# A Minibinder Against a DUF2441 Protein from Allisonella histaminiformans

Our target was a DUF2441 domain-containing protein from Allisonella histaminiformans. The site was a largely helical surface, rich in methionine and other nonpolar residues, with loops and charged side chains around it.

Target sequence: MNLVKDKIFYHLDTKNFFEPGKSYSIGEKHNPFFAFYERFVPGVMTISNKPNDLMHEMMKYIRERIYEDERLKINPALPSRLKCLWVLPEEHLAERLQYWTGQLNSRKLVKLSCSGNVHRADQRFLLTQPFNFPMQRYMSHKYWSGEMMDEINQTANEEILFTGEIKVLEIMPINL

We began with a minibinder of 73 residues.

Starting design: QSLLDRFFDAFFRFYNKNASRLNAGQVQILFRYFSAIYDAIRDGESKADIRAKFRAMLDEFGDDDEDLLDFLD

Folding the sequences together gives this model.
């Protein structure tokens, strides 16, 4: 667990939530990706009419439940994936944007001053398939330990979870 | 092996046997049962209550394999 104060991070904004100069508190509510967790009802998750697509989404949701429960056992002070903001460090930002922008379909880069808790993790430890709870628990411990799987592909696989206070310093378009 | 470990083994056996035959609505129902049983185990509900929930899932999908409930023994 790492505490930071007024540290510069960047966020790829997919929801047009942030406004320049405003401050926000992160970690009390489910983030936009997992807001449905608070109101999950059968039938609400009809993202696709294709059963295989829906099963894949269900496996991801089950994974998130397992990882959140393991976080609470390991260290509840760690930023929750369900409530965190994903941030990018300044170091190697251009390279990181090359890896993440397309996956998130983002058009805005938000520069932040962040004060709070950070957790650095290797996204390769997010095991969705095969469905194997002892293996998912093992992989979740690696994820929550902050261990990187290797030295080589760290920039492409690093994700940083943040909870705490932010101030929006600047919002920039990405494709330029 | 914890009760939660044994539940996942049983659920995964059930899932692998039945999942390929499910339409989208049935997949959502399956997820509902998973969530209810997972919460019941995590919250420390009685084995009788957990068994009733798991059996309700089996009944929903027409699976009469009583061995799937052995994880509660």

The binder's first helix lay against the target's Met55, Met59, Ile66, Phe131 and Phe133. Its second helix ran from the target's Asn49, past Met58, Tyr61 and Ile62, to Arg65 and Asp69. Each mutant was built from the best design so far, the incumbent, and compared with it. All the structures and binding effects I describe were computed, not measured.

## The middle of the second helix

For this binder, Phe31Val was predicted to be about neutral for binding. The binder's Phe31 had rested against the target's Phe40, Met58 and Tyr61. Valine kept Met58 and Tyr61 but let go of Phe40, and the binder's Asp5 lost touch with the target's Phe133. A small hydrophobic group apparently sufficed in this setting, but the starting design remained the incumbent.

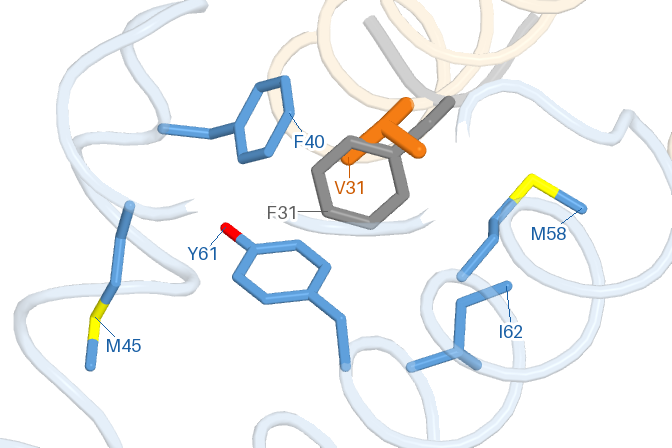
Phe31Val beside the target's Phe40, Met58 and Tyr61, with the old side chain in gray, the new one in orange and target residues in blue. Throughout, dashed lines are the polar contacts of just the one model drawn; the text counts only contacts that most of the models share.

## Around the target's Arg65 and Asp69

Next we modeled Asp39Glu, and it appeared to impair binding. The binder's Asp39 had formed a salt bridge with the target's Arg65. Glutamate keeps the charge and adds a methylene, so the pairing may have been sensitive to reach. This mutant could not be placed reliably on the target, however, which left that explanation untested.

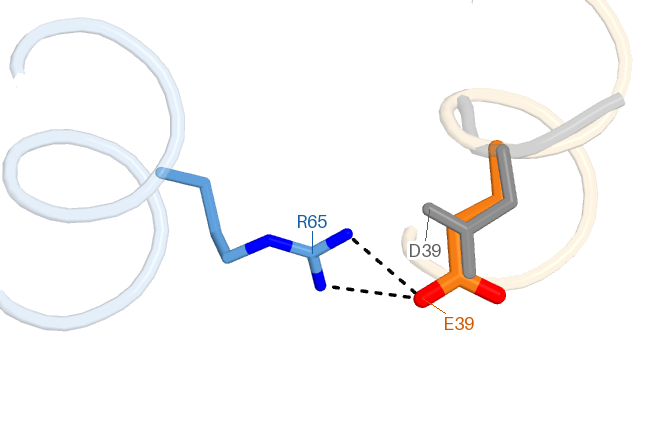
Asp39Glu and the target's Arg65.

The Arg42Val mutant was predicted to associate with the target less readily than the incumbent. The binder's Arg42 had paired with the target's Asp69, and valine can offer a carboxylate neither a charge nor a side-chain hydrogen bond. Losing a polar partner was a plausible cause, though again no trustworthy bound arrangement emerged.

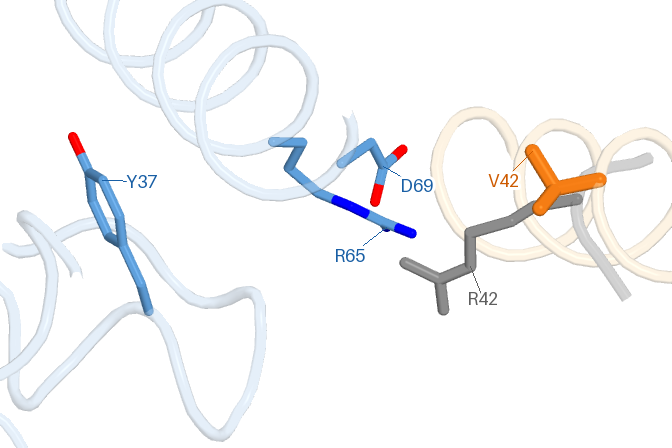
Arg42Val with the target's Tyr37, Arg65 and Asp69.

For Tyr38Arg, predicted affinity fell sharply. The binder's Tyr38 had lain against the target's Arg65 and Asp69 while hydrogen-bonding to the latter. Arginine might seem a natural partner for Asp69, but it removes the ring and could bring positive charge close to Arg65. With the mutant's placement uncertain, I could only infer that the ring and hydroxyl suited this spot better.

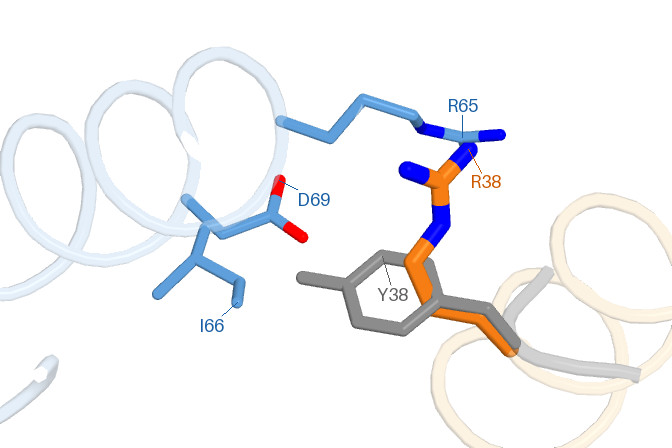
Tyr38Arg, laid onto the earlier design's pose, with the target's Arg65, Ile66 and Asp69.

## Facing the target's Met58, Tyr61 and Ile62

So, Ser35Leu versus the incumbent: the mutant bound more tightly in the model. The binder's Ser35 had hydrogen-bonded to the target's Arg65, whereas leucine leaned on Tyr61. Nearby, the binder's Phe31 traded the target's Tyr61 for Met55, and Tyr38 reached Ile66. Covering nonpolar surface seemed to be worth more than the serine's hydrogen bond, and this mutant became the incumbent.

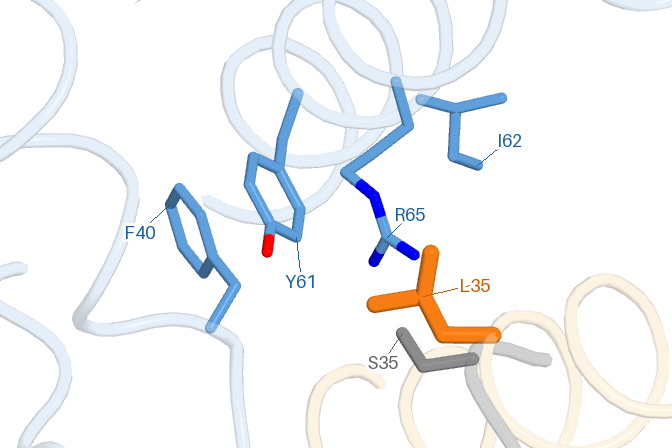
Ser35Leu among the target's Phe40, Tyr61, Ile62 and Arg65.

What Leu35Phe did to predicted binding was strengthen it further. Where leucine had met the target's Tyr61, phenylalanine also reached Ile62 and Arg65, and the binder's Phe8 picked up Ile62. A flat ring can lie against both hydrophobic groups and an arginine side chain, which probably let it fill this space more fully. Phe35 was carried forward.

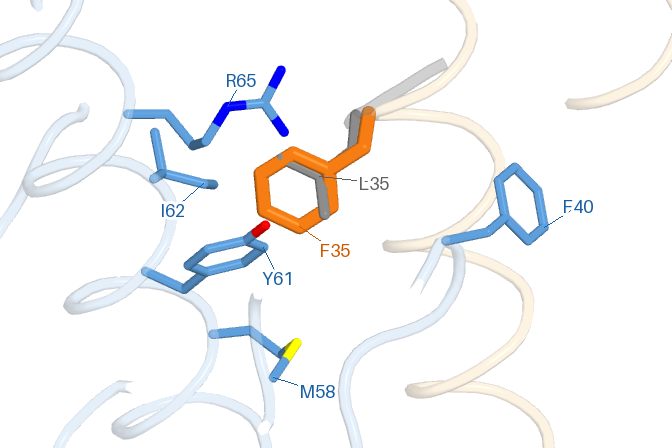
Leu35Phe with the target's Met58, Tyr61, Ile62 and Arg65.

For this updated binder, a repeat of Phe31Val hindered predicted binding severely. By now the binder's Phe31 sat against the target's Met58, Met59 and Ile62, and valine held only Met58. The first helix suffered too: Phe8, Tyr15 and Ala19 parted from the target's Ile62, Met59 and Met55, respectively. Notice that this same mutation had been tolerated alongside Ser35. With Phe35 present, the ring at 31 had different neighbors and had apparently become central to the packing.

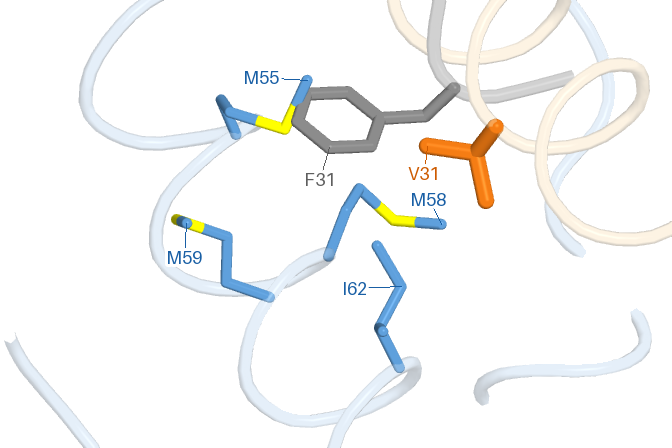
Phe31Val with the target's Met55, Met58, Met59 and Ile62.

## The target's Phe133 and the loop at Asn49

We then modeled Leu4Val, which appeared to weaken binding. The binder's Leu4, early in the first helix, had contacted the target's Phe133, while valine merely grazed Arg137. The binder's Phe12 gained Phe133, but Phe8, Tyr15 and Ala19 lost the same contacts as in the previous mutant. Valine was probably too short for the job, and its branched shape is also less suited to a helix.

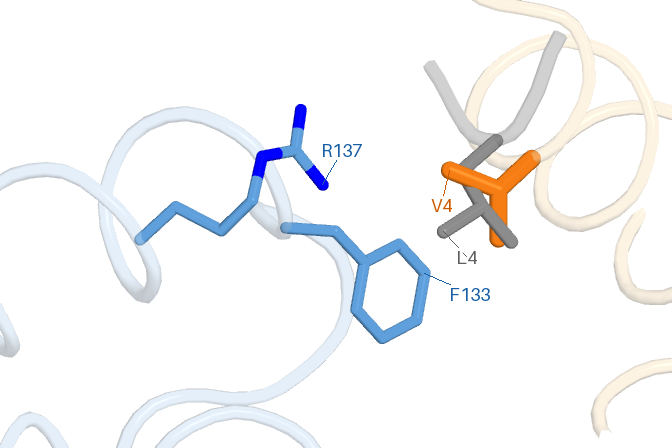
Leu4Val near the target's Phe133 and Arg137.

The Ala24Arg mutant was expected to associate far less readily than the incumbent. The binder's Ala24, near the start of the second helix, had nestled against the target's Asn49. Arginine instead hydrogen-bonded to the backbone of Thr46 and Ser48 and touched Leu54. That sounds attractive, but the binder's Ala19 and Val27 came away from the target's Met55, and Tyr15 from Met59. The long side chain may have found its new partners at the expense of close hydrophobic packing.

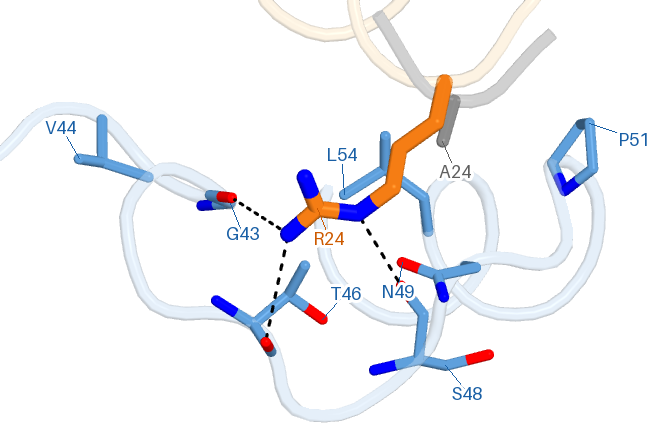
Ala24Arg with the target's Thr46, Ser48, Asn49, Pro51 and Leu54.

## From the target's Ile62 to the loop at Pro130

For Phe34Leu, computed affinity dropped steeply. Both side chains at this second-helix position touched the target's Ile62, so the direct contact did not explain the result. Elsewhere there were some gains, but the binder's Leu4, Tyr15 and Ala19 lost the target's Phe133, Met59 and Met55, respectively. Perhaps the larger ring had helped hold the binder's helices in position. The incumbent stood.

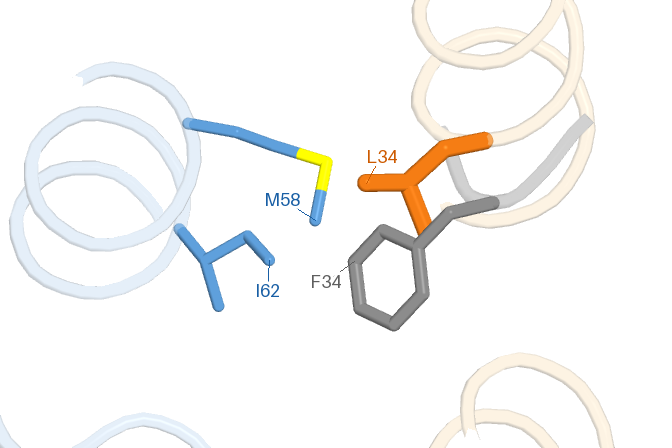
Phe34Leu beside the target's Met58 and Ile62.

Now take Leu4Met, Phe8Tyr and Gly25Asp together: against the incumbent, this mutant was predicted to bind more tightly. The binder's Met4 kept leucine's contact with the target's Phe133. Phe8 had touched the target's Ile62, Ile66 and Phe133, whereas Tyr8 lay against Pro130, Asn132 and Phe133. Neither glycine nor aspartate at 25 contacted the target consistently. Meanwhile, the binder's Phe35 gained the target's Val41, Tyr38 gained Arg65, and Phe12 lost Phe131.

Flexible methionine can mold itself to an aromatic ring, and tyrosine may suit a partly polar loop, but I could not credit any single mutation. All three passed into the new incumbent.

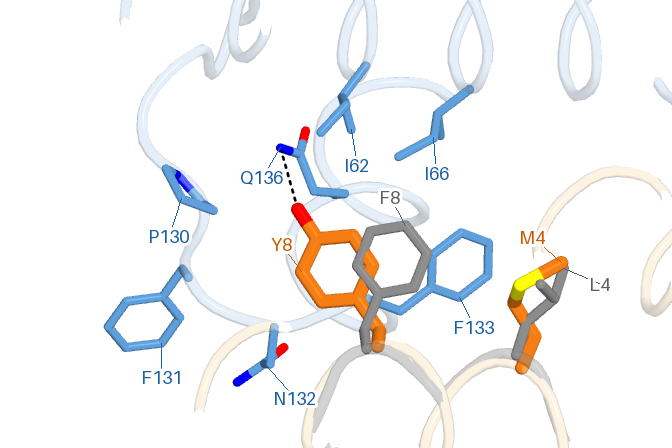
Phe8Tyr and Leu4Met with the target's Ile62, Ile66, Pro130, Asn132 and Phe133.

## The target's Val41, Met59 and their neighbors

What Phe35Trp did to modeled binding was weaken it greatly. The binder's Phe35 was by then surrounded by the target's Val41, Met58, Tyr61, Ile62 and Arg65. Tryptophan, although larger, lost Val41 and Met58. The binder's Gln28 shifted from the target's Met45 to a hydrogen bond with Thr46, while Phe31 lost Met59 and Ala19 lost Met55. The double ring seemed too bulky to settle where phenylalanine had.

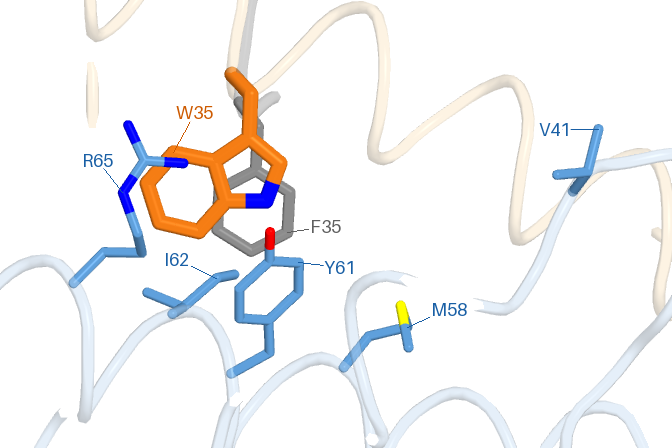
Phe35Trp among the target's Val41, Met58, Tyr61, Ile62 and Arg65.

For this binder, Phe12Tyr was predicted to hinder binding. On the first helix, Phe12 had spanned the target's Met59 and Pro130, and tyrosine retained only Pro130. The binder's Phe35 also lost the target's Val41, and Gln28 lost Met45, though Tyr8 and Phe31 found new contacts. The added hydroxyl may have been unwelcome beside the nonpolar Met59.

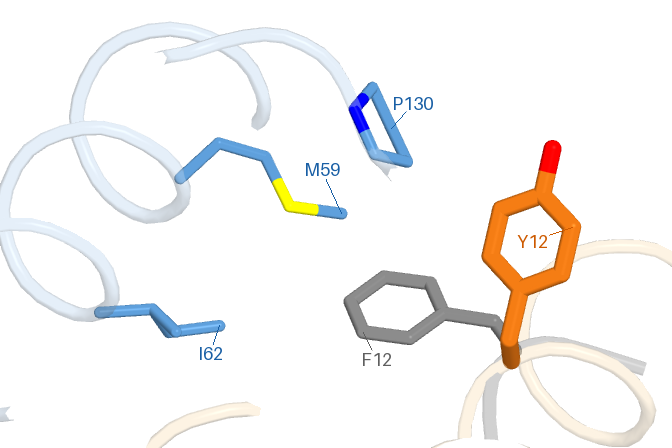
Phe12Tyr with the target's Met59, Ile62 and Pro130.

We also modeled Phe35Tyr, and it appeared to impair binding badly. Tyrosine kept phenylalanine's contacts with the target's Met58, Tyr61 and Ile62 but gave up Val41 and Arg65, and the binder's Gln28 again left Met45. A hydroxyl adds length and is costly to bury without a partner. Alongside serine, leucine and tryptophan, this suggested a nonpolar space of about phenylalanine's size.

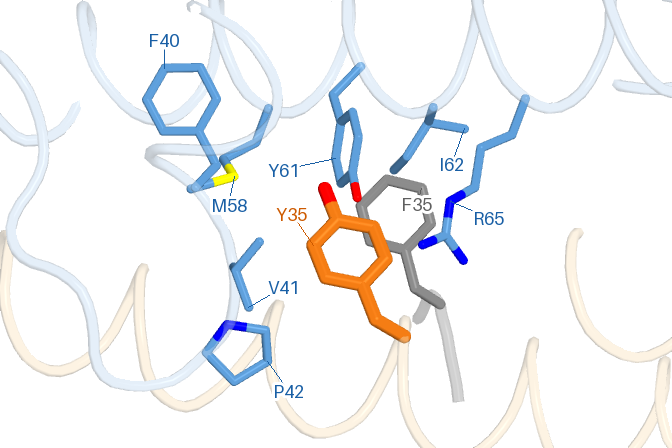
Phe35Tyr with the target's Val41, Met58, Tyr61, Ile62 and Arg65.

## The edge at the target's Asp69

The Arg42Asn mutant was predicted to associate about as readily as the incumbent. The binder's Arg42 had formed a salt bridge with the target's Asp69, but it also sat near the like charge of Arg65. Asparagine hydrogen-bonded to Asp69 without that repulsion, while the binder's Phe35 lost Val41. These effects may have roughly canceled. Given the earlier valine result, a polar partner for Asp69 seemed to matter more than charge itself. The incumbent kept Arg42.

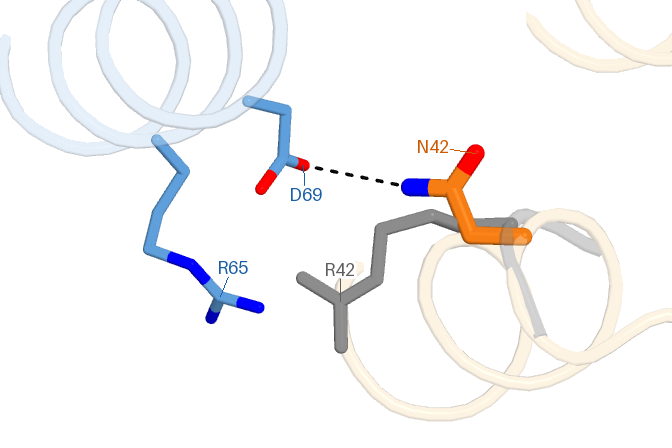
Arg42Asn with the target's Arg65 and Asp69.

## The whole interface

The best design overall carried Leu4Met, Phe8Tyr, Gly25Asp and Ser35Phe, the last reached by way of leucine. It was predicted to bind far better than the starting design, with a confidently modeled interface.

Final design: QSLMDRFYDAFFRFYNKNASRLNADQVQILFRYFFAIYDAIRDGESKADIRAKFRAMLDEFGDDDEDLLDFLD

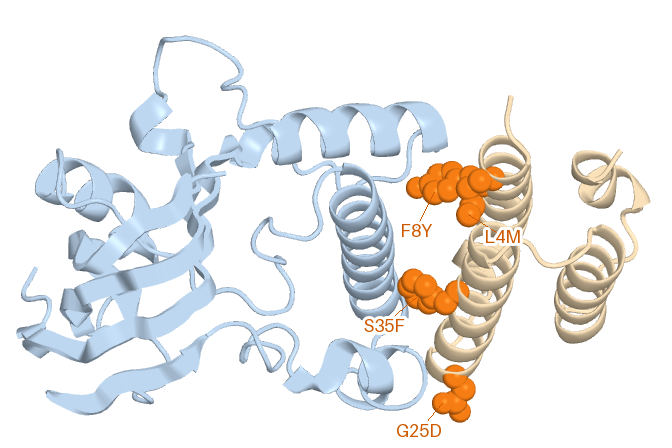
The final complex, with the target in pale blue, the binder in pale orange and side chains that differ from the start as orange spheres.

So what did this target want? The predictions favored a core of phenylalanines at binder positions 12, 31, 34 and 35, covering the target's Met58, Met59, Tyr61 and Ile62. Position 35 preferred phenylalanine to both smaller and larger alternatives. With that ring in place, shrinking 31 or 34 was very costly, and an added hydroxyl at 12 or 35 was also something to avoid.

Toward the target's Phe133, the models favored leucine or methionine over valine at binder position 4. Met4, Tyr8 and Asp25 were supported only as a set. Beside the target's Asn49, small Ala24 was preferred to arginine, whose extra hydrogen bonds came with poorer packing on the methionines.

At the target's Arg65 and Asp69, the predictions favored the binder's Tyr38 over arginine, Asp39 over glutamate, and a hydrogen-bond donor such as arginine or asparagine over valine at 42, although the reasons there were less certain.